# Mutations in an antibody Fv designed against a Brochothrix thermosphacta protein

The target was an immunoglobulin-like domain-containing protein from Brochothrix thermosphacta.

Target sequence: MSTKRPEPPTIKPNPFYENKTGINGKYTGEINHAIAFLNNSAKAKGGTFSNGNFFYYIGSGVTINDKLEIQGYDINSQPVTEKINIEILKATTEEE

Starting Fv, with heavy and light chains each numbered sequentially: VH: EVQLVESGGGVVQPGGSLRLSCAASGFTSDLGRMSWIRQAPGKGLEWVSGIGRRGNKTYYRDSVKGRFTISRDNSRKTLYLQMNSLRAEDTAVYYCAREDLKYYDSFGLAYWGQGTTVTVSS VL: DIVMTQTPLSLPVTPGEPASISCRSNQDLDDPIYPMSLEWYLQKPGQSPRLLIYKIFLRSSGVPDRFSGSGAGTDFTLRISRVEAEDVGVYYCMQSLKRPYTFGQGTKVDIK

Modelled complex:
């Protein structure tokens, strides 16, 4: 008997500009919250996931030289995605 | 207490000029991006003009380009809208608004003044 | 310019019941630099507008959790899970992706 399991959840962050305080992107499947990892150090449990979009507040202090990752978790706090590397781009200058 | 207060509205004939001011108080940092939004009597909201943090980038809806000039004085924490060649359709309450600076991204117009009324009539 | 279209324009509601307002843009609001540039505002009678929702689904400070936003691309929705009498007023969506910023026409929410 073939039993098709639902596709695993995915999390796809946009590139992160140095000087931003939020990680944004797309997701699929059931994700309850996320944890970001800054230089392998876990940050606070957080993130809002709605209708294919997510936002995670990381706070200030992320620089171009850092390693930034994010991972999605289910309601039981079990990881449901791999740790996903987030590309950090040079700070957005005040365009205005 | 964080506050935005508009002033400078009044009654003017078509072709006339007015200068609106928006004074900000209670903010401990720069004001960030600011905008003017208007609302004609009985009508919806209409974004009119915006200005960047430093005042070097300005933006206008097409119907006011060339007639209105947005500017700011960051040392006085004040936003301005110079309105020239006024027309009847410019009659509205004019609000100033400011984006929330808690996050470096754009997070919508979190602070609004109470508005100042501009009436353009013959 | 990006055109924002709201439906319905008038929404009579019964207190305690849910309400929904739709907002549609004529251009995709997805953007890798300024994602989720869609907000909802409420203007209560005689008052200035107040930010309710930003980034499609995040509630502004002090906004009750009965308000929620959803959507993606060109189609967005504001939901009120249980309407209360103080929720009357005109609701506007606005895109903040490209200048000029543009509002929907407004949805007047009133008690039946």
């Amino acid at each position: 008997m073939s039993t098709k399991r639902p596709e695993p959840p995915t999390i796809k962050p946009n590139p992160f500009y140095e000087n931003k305080t939020g990680i944004n992107g797309k997701y699929t499947g059931e994700i309850n919250h996320a944890i970001a990892f800054l230089n392998n150090s876990a940050k606070a449990k957080g993130g809002t996931f709605s209708n294919g979009n997510f936002f995670y507040y990381i706070g200030s202090g992320v620089t171009i030289n850092d390693k930034l990752e994010i991972q999605g978790y289910d309601i039981n706090s079990q990881p449901v995605t791999e740790k996903i590397n987030i590309e950090i781009l040079k700070a957005t200058t005040e365009e205005e | 207490e964080v506050q935005l207060v508009e002033s400078g509205g009044g009654v003017v004939q078509p072709g006339g000029s007015l200068r609106l001011s928006c004074a900000a108080s209670g903010f401990t940092s720069d004001l960030g991006r600011m905008s003017w939004i208007r609302q004609a009597p009985g009508k919806g909201l209409e974004w009119v003009s915006g200005i960047g943090r430093r005042g070097n980038k300005t933006y206008y809806r097409d119907s006011v380009k060339g007639r209105f000039t947005i500017s700011r004085d960051n040392s006085r924490k004040t936003l301005y809208l110079q309105m020239n060649s006024l027309r009847a359709e410019d009659t509205a309450v004019y609000y100033c608004a400011r984006e929330d600076l808690k996050y470096y991204d754009s997070f919508g117009l979190a602070y609004w003044g109470q508005g100042t009324t501009v009436t353009v009539s013959s | 310019d990006i055109v924002m279209t709201q439906t319905p324009l008038s929404l009579p509601v019964t207190p305690g019941e849910p309400a929904s307002i739709s907002c549609r843009s004529n251009q995709d609001l997805d953007d890798p630099i300024y994602p989720m540039s869609l907000e909802w505002y409420l203007q209560k009678p005689g008052q200035s507008p107040r930010l309710l929702i930003y980034k499609i689904f995040l509630r502004s400070s002090g906004v009750p959790d009965r308000f929620s936003g959803s959507g993606a691309g060109t189609d967005f929705t504001l939901r009120i899970s249980r309407v209360e009498a103080e929720d009357v007023g005109v609701y506007y969506c606005m895109q903040s992706l490209k200048r000029p910023y543009t509002f929907g026409q407004g949805t007047k929410v009133d008690i039946k």

Nothing was measured; all structures and effects on binding were computed.

## 1. Heavy D105S and F107T

In CDR-H3 of the starting design, the first reference, heavy Asp105 packed against target Lys20 and heavy Phe107 against target Phe55. Together, D105S and F107T were expected to weaken binding greatly. The mutant could not be placed reliably on the target, perhaps because it lacked both a charge beside the lysine and an aromatic partner for the phenylalanine.

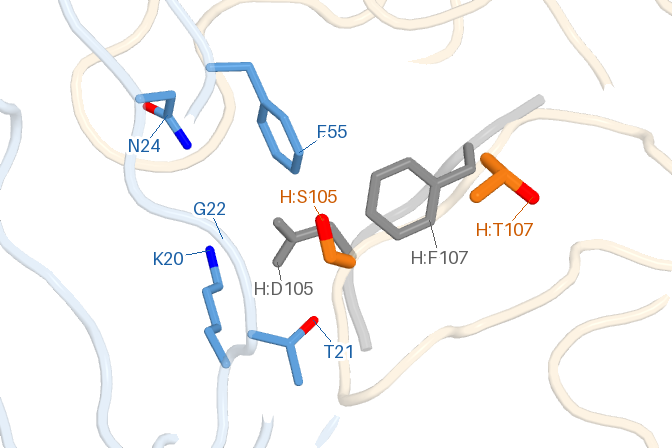
Heavy D105S and F107T near target Lys20 and Phe55, with old side chains gray, new ones orange and target residues blue. In every panel, a dashed line is a polar contact in that particular model; the text goes by what most predictions agree on, which may be fewer bonds.

## 2. Heavy Y103Q and light L58W

Heavy Tyr103 (CDR-H3) grazed target Thr21, while light Leu58 (CDR-L2) lay against target Thr48 and Phe55. With Y103Q and L58W included, the binder was predicted to underperform the reference. Its binding mode was uncertain. Tryptophan may have been too bulky for the leucine's site, although neither mutation was tested alone.

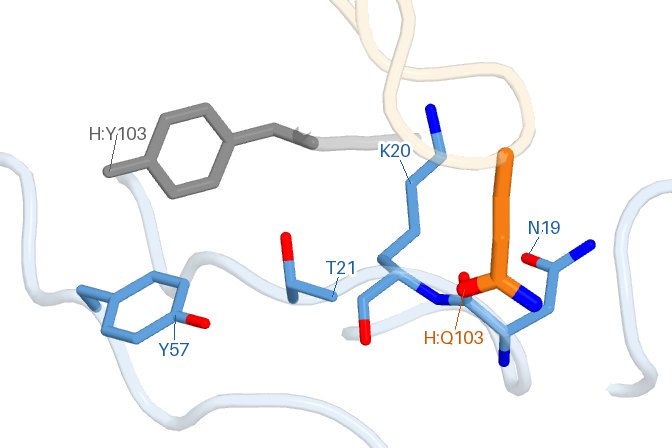
Heavy Y103Q, overlaid on the reference pose, near target Asn19 and Thr21.

## 3. Heavy K57N and light F57T

Heavy Lys57 (CDR-H2) rested on target Glu96, and light Phe57 (CDR-L2) covered target Thr48, Ser50, Asn53 and Phe54. When K57N and F57T were modeled, the complex was strongly destabilized. No dependable pose emerged, plausibly because threonine could not span the surface beneath the ring.

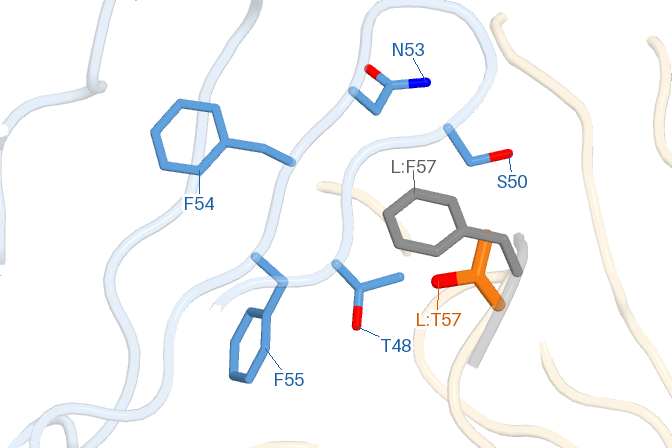
Light F57T near target Thr48, Ser50, Asn53 and Phe54.

## 4. Heavy R33H and light P35I

Heavy Arg33 (CDR-H1) formed a salt bridge with target Glu95, and light Pro35 (CDR-L1) contacted target Asn24. The model suggested that R33H with P35I left affinity lower than before. The new contacts could not be assigned. Histidine, shorter and mostly neutral, would probably replace the bridging arginine poorly.

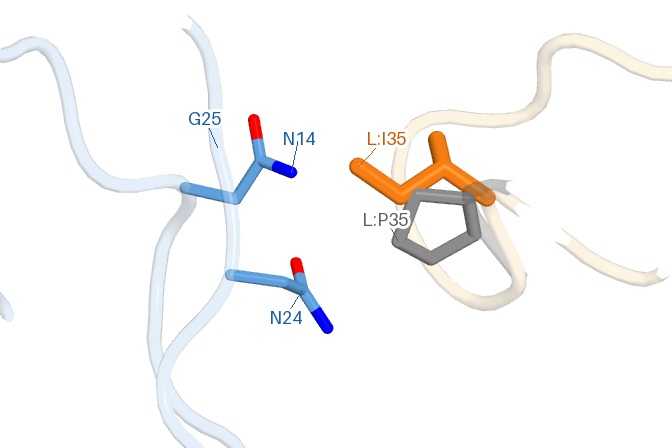
Light P35I near target Asn24.

## 5. Heavy Y103V

Heavy Tyr103 made only marginal contact with target Thr21. Y103V was expected to leave binding about as it was, and the reference was retained. Valine brushed target Asn19, and heavy Arg53 gained a salt bridge to target Glu96. The ring apparently contributed little in this background.

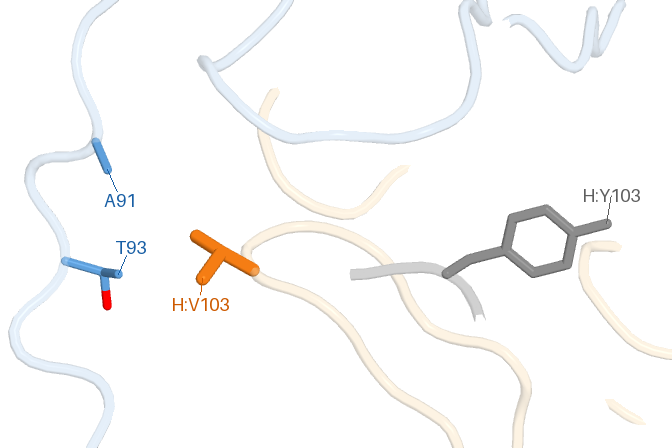
Heavy Y103V, with the reference overlaid on the mutant's pose, and target Ala91 and Thr93.

## 6. Heavy R53I and light Y34N

Heavy Arg53 (CDR-H2) lay just within reach of target Glu96, as did light Tyr34 (CDR-L1) of target Lys20 and Glu95. Carrying R53I and Y34N, the binder was predicted to outbind the reference, and replaced it. Heavy Ile53 made a backbone hydrogen bond to target Glu96, light Asn34 hydrogen-bonded to target Lys20, and heavy Asp105 gained packing on target Thr21. The compact amide may have suited the lysine better than tyrosine did.

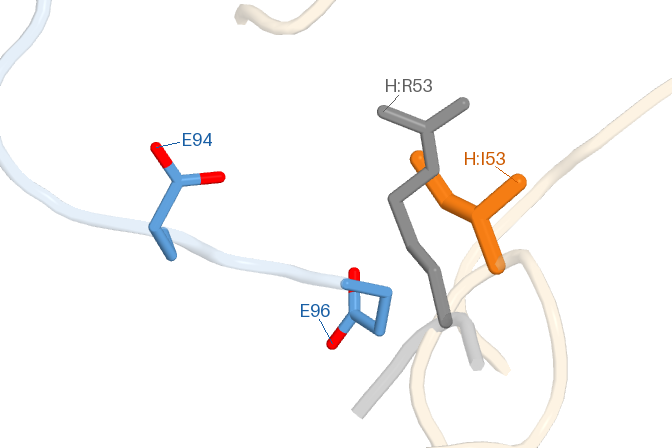
Heavy R53I near target Glu94 and Glu96.

## 7. Heavy Y103W and light P35L

Heavy Tyr103 now packed against target Asn19, Thr21 and Ser60, and light Pro35 against target Asn24. When Y103W and P35L were modeled, the complex was essentially unaffected, so neither was kept. Tryptophan retained target Asn19 and Ser60, and leucine retained target Asn24, suggesting that the larger side chains found nothing further to grip.

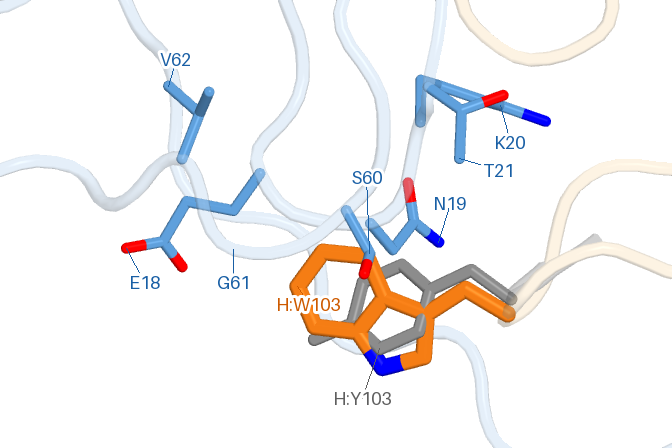
Heavy Y103W near target Asn19, Thr21 and Ser60.

## 8. Light D30H and F57L

Light Asp30 (CDR-L1) was salt-bridged to target Lys26, and light Phe57 still covered target Thr48, Ser50, Asn53 and Phe54. The model suggested that D30H with F57L left affinity far lower. The mutant had no well-defined pose. Loss of the charge pair, the flat ring or both could have been responsible.

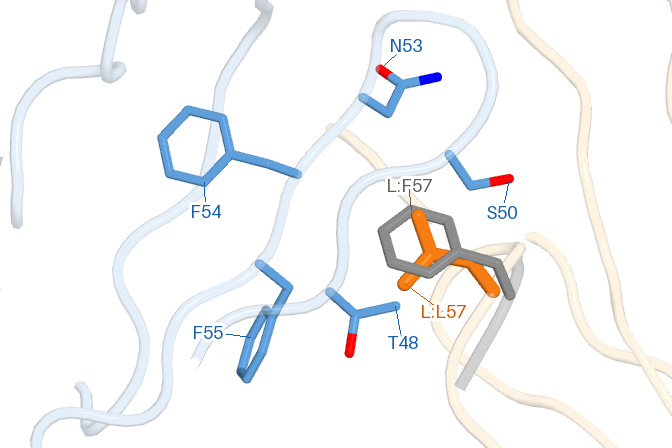
Light F57L near target Thr48, Ser50, Asn53 and Phe54.

## 9. Heavy K57Y and Y104T

Heavy Lys57 contacted target Glu96, and heavy Tyr104 (CDR-H3) contacted target Asn19. K57Y with Y104T was expected to weaken binding. The new tyrosine stayed on target Glu96, whereas threonine only skimmed target Thr21 and Phe55. Gains elsewhere, including backbone hydrogen bonds from heavy Arg54 and Gly55 to target Glu96, seemingly did not offset the lost ring packing or positive charge.

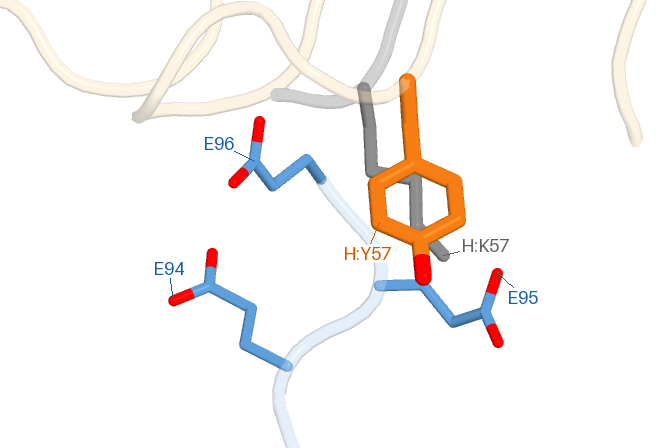
Heavy K57Y near target Glu95 and Glu96.

## 10. Heavy D105N

Heavy Asp105 packed against target Lys20 and Thr21, hydrogen-bonding to the threonine's backbone and side chain. With D105N, the binder was predicted to fall far short of the reference. No reliable pose remained. Because asparagine is nearly the same size, the carboxylate probably mattered, both as a hydrogen-bond acceptor and as a charge near the lysine.

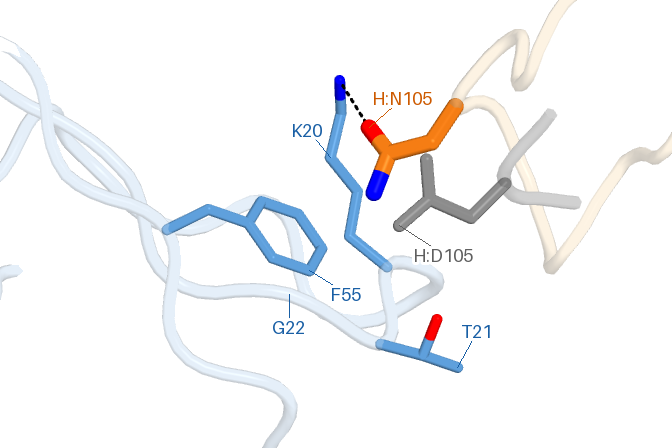
Heavy D105N near target Lys20 and Thr21.

## 11. Light P32L

Light Pro32 (CDR-L1) made glancing contact with target Asn14 and Tyr17. When P32L was modeled, the complex was stabilized, and this mutant became the reference. Leucine only grazed target Tyr17; heavy Tyr104 gained packing on target Glu95, while light Arg99 lost its salt bridge to that residue. These contacts did not clearly explain the gain.

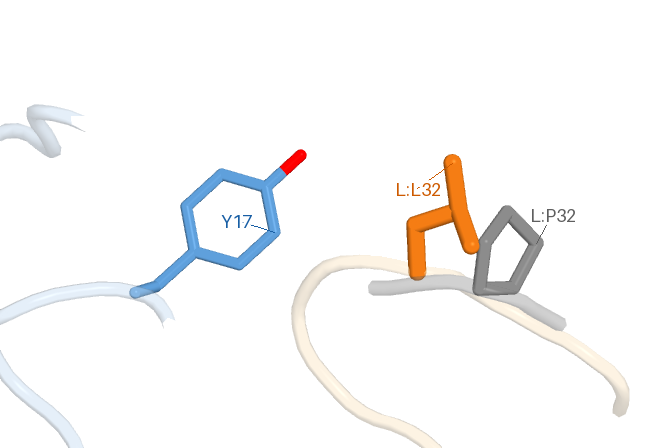
Light P32L near target Tyr17.

## 12. Heavy G52I and light I33E

Heavy Gly52 (CDR-H2) scarcely reached target Glu96. Light Ile33 (CDR-L1) packed on target Tyr17 and made a backbone hydrogen bond to target Lys20. The model suggested that G52I with I33E left affinity higher, and both entered the reference. Heavy Ile52 packed on target Glu95, although heavy Lys57 left target Glu96. Light Glu33 contacted target Tyr17 and Ala91 to Thr93, hydrogen-bonding to the Thr92 side chain and the backbone of both threonines. The two mutations may have anchored the target's C-terminal tail.

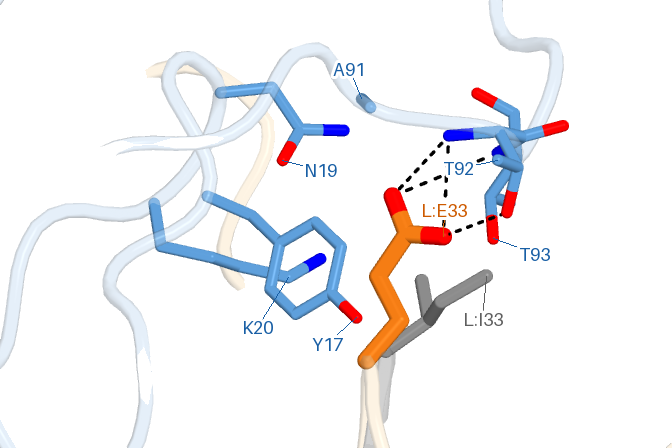
Light I33E near target Tyr17, Ala91, Thr92 and Thr93.

## 13. Heavy I52V

Heavy Ile52 sat against target Glu95. I52V was expected to weaken binding. Valine packed on target Glu96 instead, and the salt bridge from heavy Arg33 to target Glu95 disappeared, along with some CDR-H3 packing. Despite new CDR-L1 contacts, the shorter side chain appeared to hold the tail less favorably.

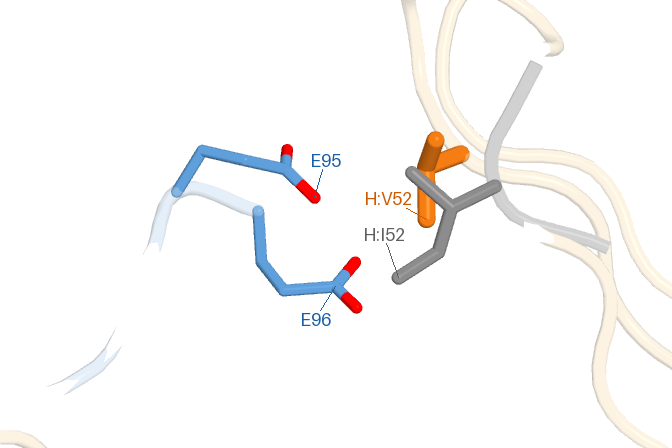
Heavy I52V near target Glu95 and Glu96.

## 14. Heavy Y103V and light N34F

Heavy Tyr103 lay on target Asn19 and Ser60, and light Asn34 hydrogen-bonded to target Lys20. With Y103V and N34F, the binder was predicted to trail the reference. Valine made only faint contacts, and phenylalanine packed on target Lys20 and Thr93 without the hydrogen bond. Y103V had been neutral earlier, which pointed toward N34F, but the tyrosine had since acquired packing of its own.

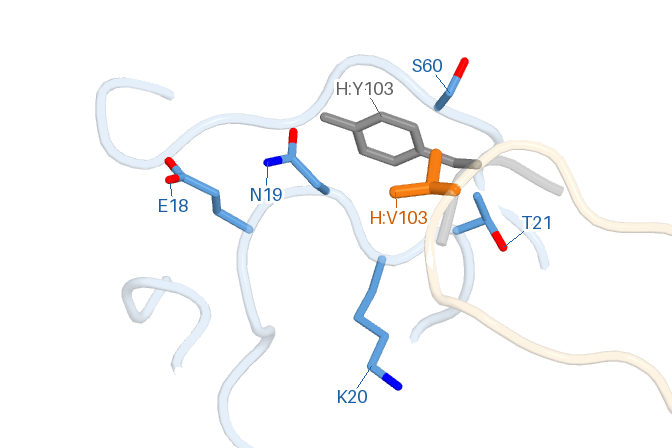
Heavy Y103V near target Asn19, Thr21 and Ser60.

## 15. Light N34G and L58Q

Light Asn34 was bonded to target Lys20, and light Leu58 adjoined target Thr48 and Phe55. When N34G and L58Q were modeled, the complex was severely destabilized. Its geometry was uncertain. Glycine had no side chain to offer the lysine, and glutamine was probably too polar beside the target's ring.

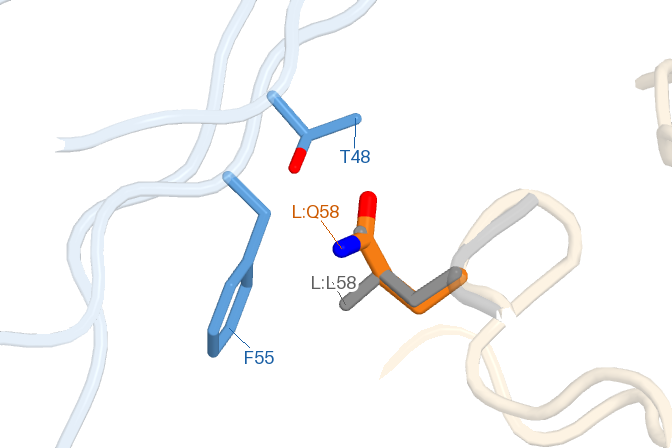
Light L58Q, overlaid on the reference pose, near target Thr48 and Phe55.

## 16. Heavy F107P and light F57M

Heavy Phe107 packed on target Phe55 and Tyr57, and light Phe57 on target Thr48, Ser50 and Asn53 to Phe55. The model suggested that F107P with F57M left affinity much lower. Proline made no persistent contact, methionine kept all but target Phe55, and heavy Lys102 and Tyr103 lost packing. Removing two rings from around target Phe55 was the likely cause.

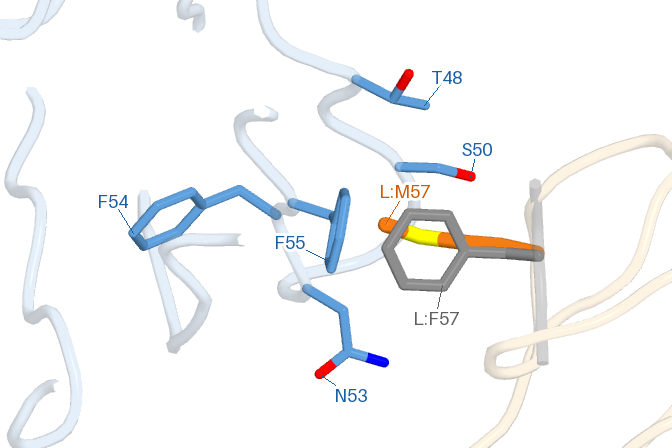
Light F57M near target Thr48, Ser50, Asn53, Phe54 and Phe55.

## 17. Heavy R54P and F107V

Heavy Arg54 (CDR-H2) brushed target Glu96, while heavy Phe107 engaged target Phe55 and Tyr57. R54P with F107V was expected to weaken binding sharply. Neither new residue held the target, and heavy Lys102 and Tyr103 again lost packing. This recurrence suggested that heavy Phe107 helped seat CDR-H3, though the proline may also have contributed.

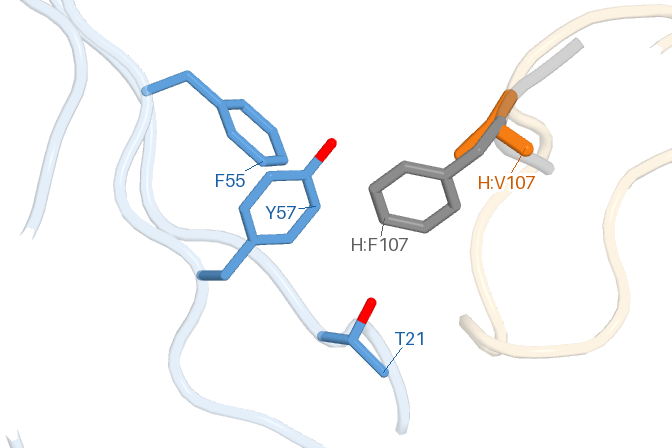
Heavy F107V near target Phe55 and Tyr57.

## 18. Heavy I53R

Heavy Ile53 no longer had a lasting target contact. With the reversion I53R, the binder was predicted to track the reference closely, and isoleucine was kept. Arginine packed on target Glu96 and formed a backbone-to-backbone hydrogen bond with it, to no evident benefit. This hinted that light Y34N had supplied the gain in mutant 6, although the background differed.

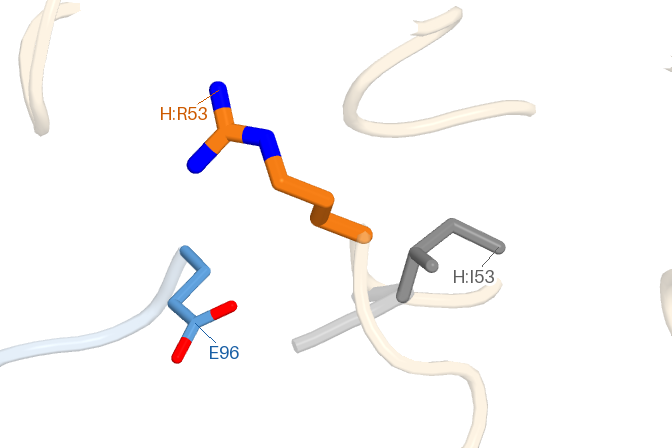
Heavy I53R near target Glu96.

## Final design and target preferences

The best design was mutant 12, which carried heavy G52I and R53I and light P32L, I33E and Y34N. It had a confidently modeled interface and was predicted to bind far better than the starting Fv.

Final sequence: VH: EVQLVESGGGVVQPGGSLRLSCAASGFTSDLGRMSWIRQAPGKGLEWVSGIIIRGNKTYYRDSVKGRFTISRDNSRKTLYLQMNSLRAEDTAVYYCAREDLKYYDSFGLAYWGQGTTVTVSS VL: DIVMTQTPLSLPVTPGEPASISCRSNQDLDDLENPMSLEWYLQKPGQSPRLLIYKIFLRSSGVPDRFSGSGAGTDFTLRISRVEAEDVGVYYCMQSLKRPYTFGQGTKVDIK

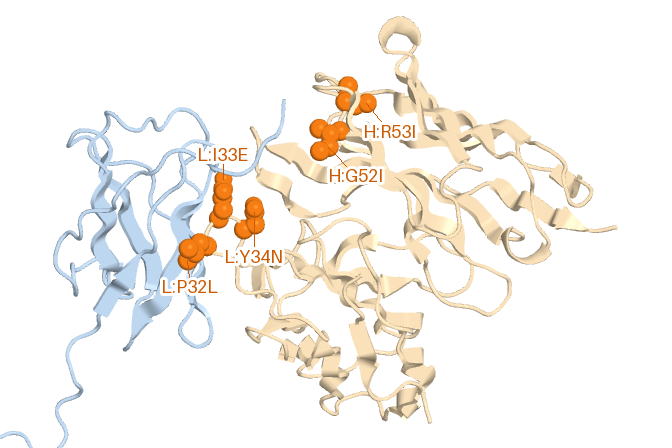
The final complex, with the target pale blue, the binder pale orange and side chains that differ from the start as orange spheres.

On the target's strands, the predictions favored aromatic rings at heavy 107 and light 57 and leucine at light 58, all meeting target Phe55. Every replacement of these was unfavorable, though each came with a second mutation. At target Lys20 and Thr21, they favored aspartate at heavy 105, where even asparagine was costly, and a small hydrogen-bonding amide at light 34. Along the target's tail, they favored glutamate at light 33 for Thr92 and Thr93, and arginine at heavy 33 and isoleucine at heavy 52 for Glu95. Leucine was preferred to proline at light 32, and tyrosine probably to threonine at heavy 104, whereas heavy 53 and 103 tolerated some variation. The changes to avoid were neutralizing heavy Asp105, shortening heavy Ile52 and removing the rings around target Phe55.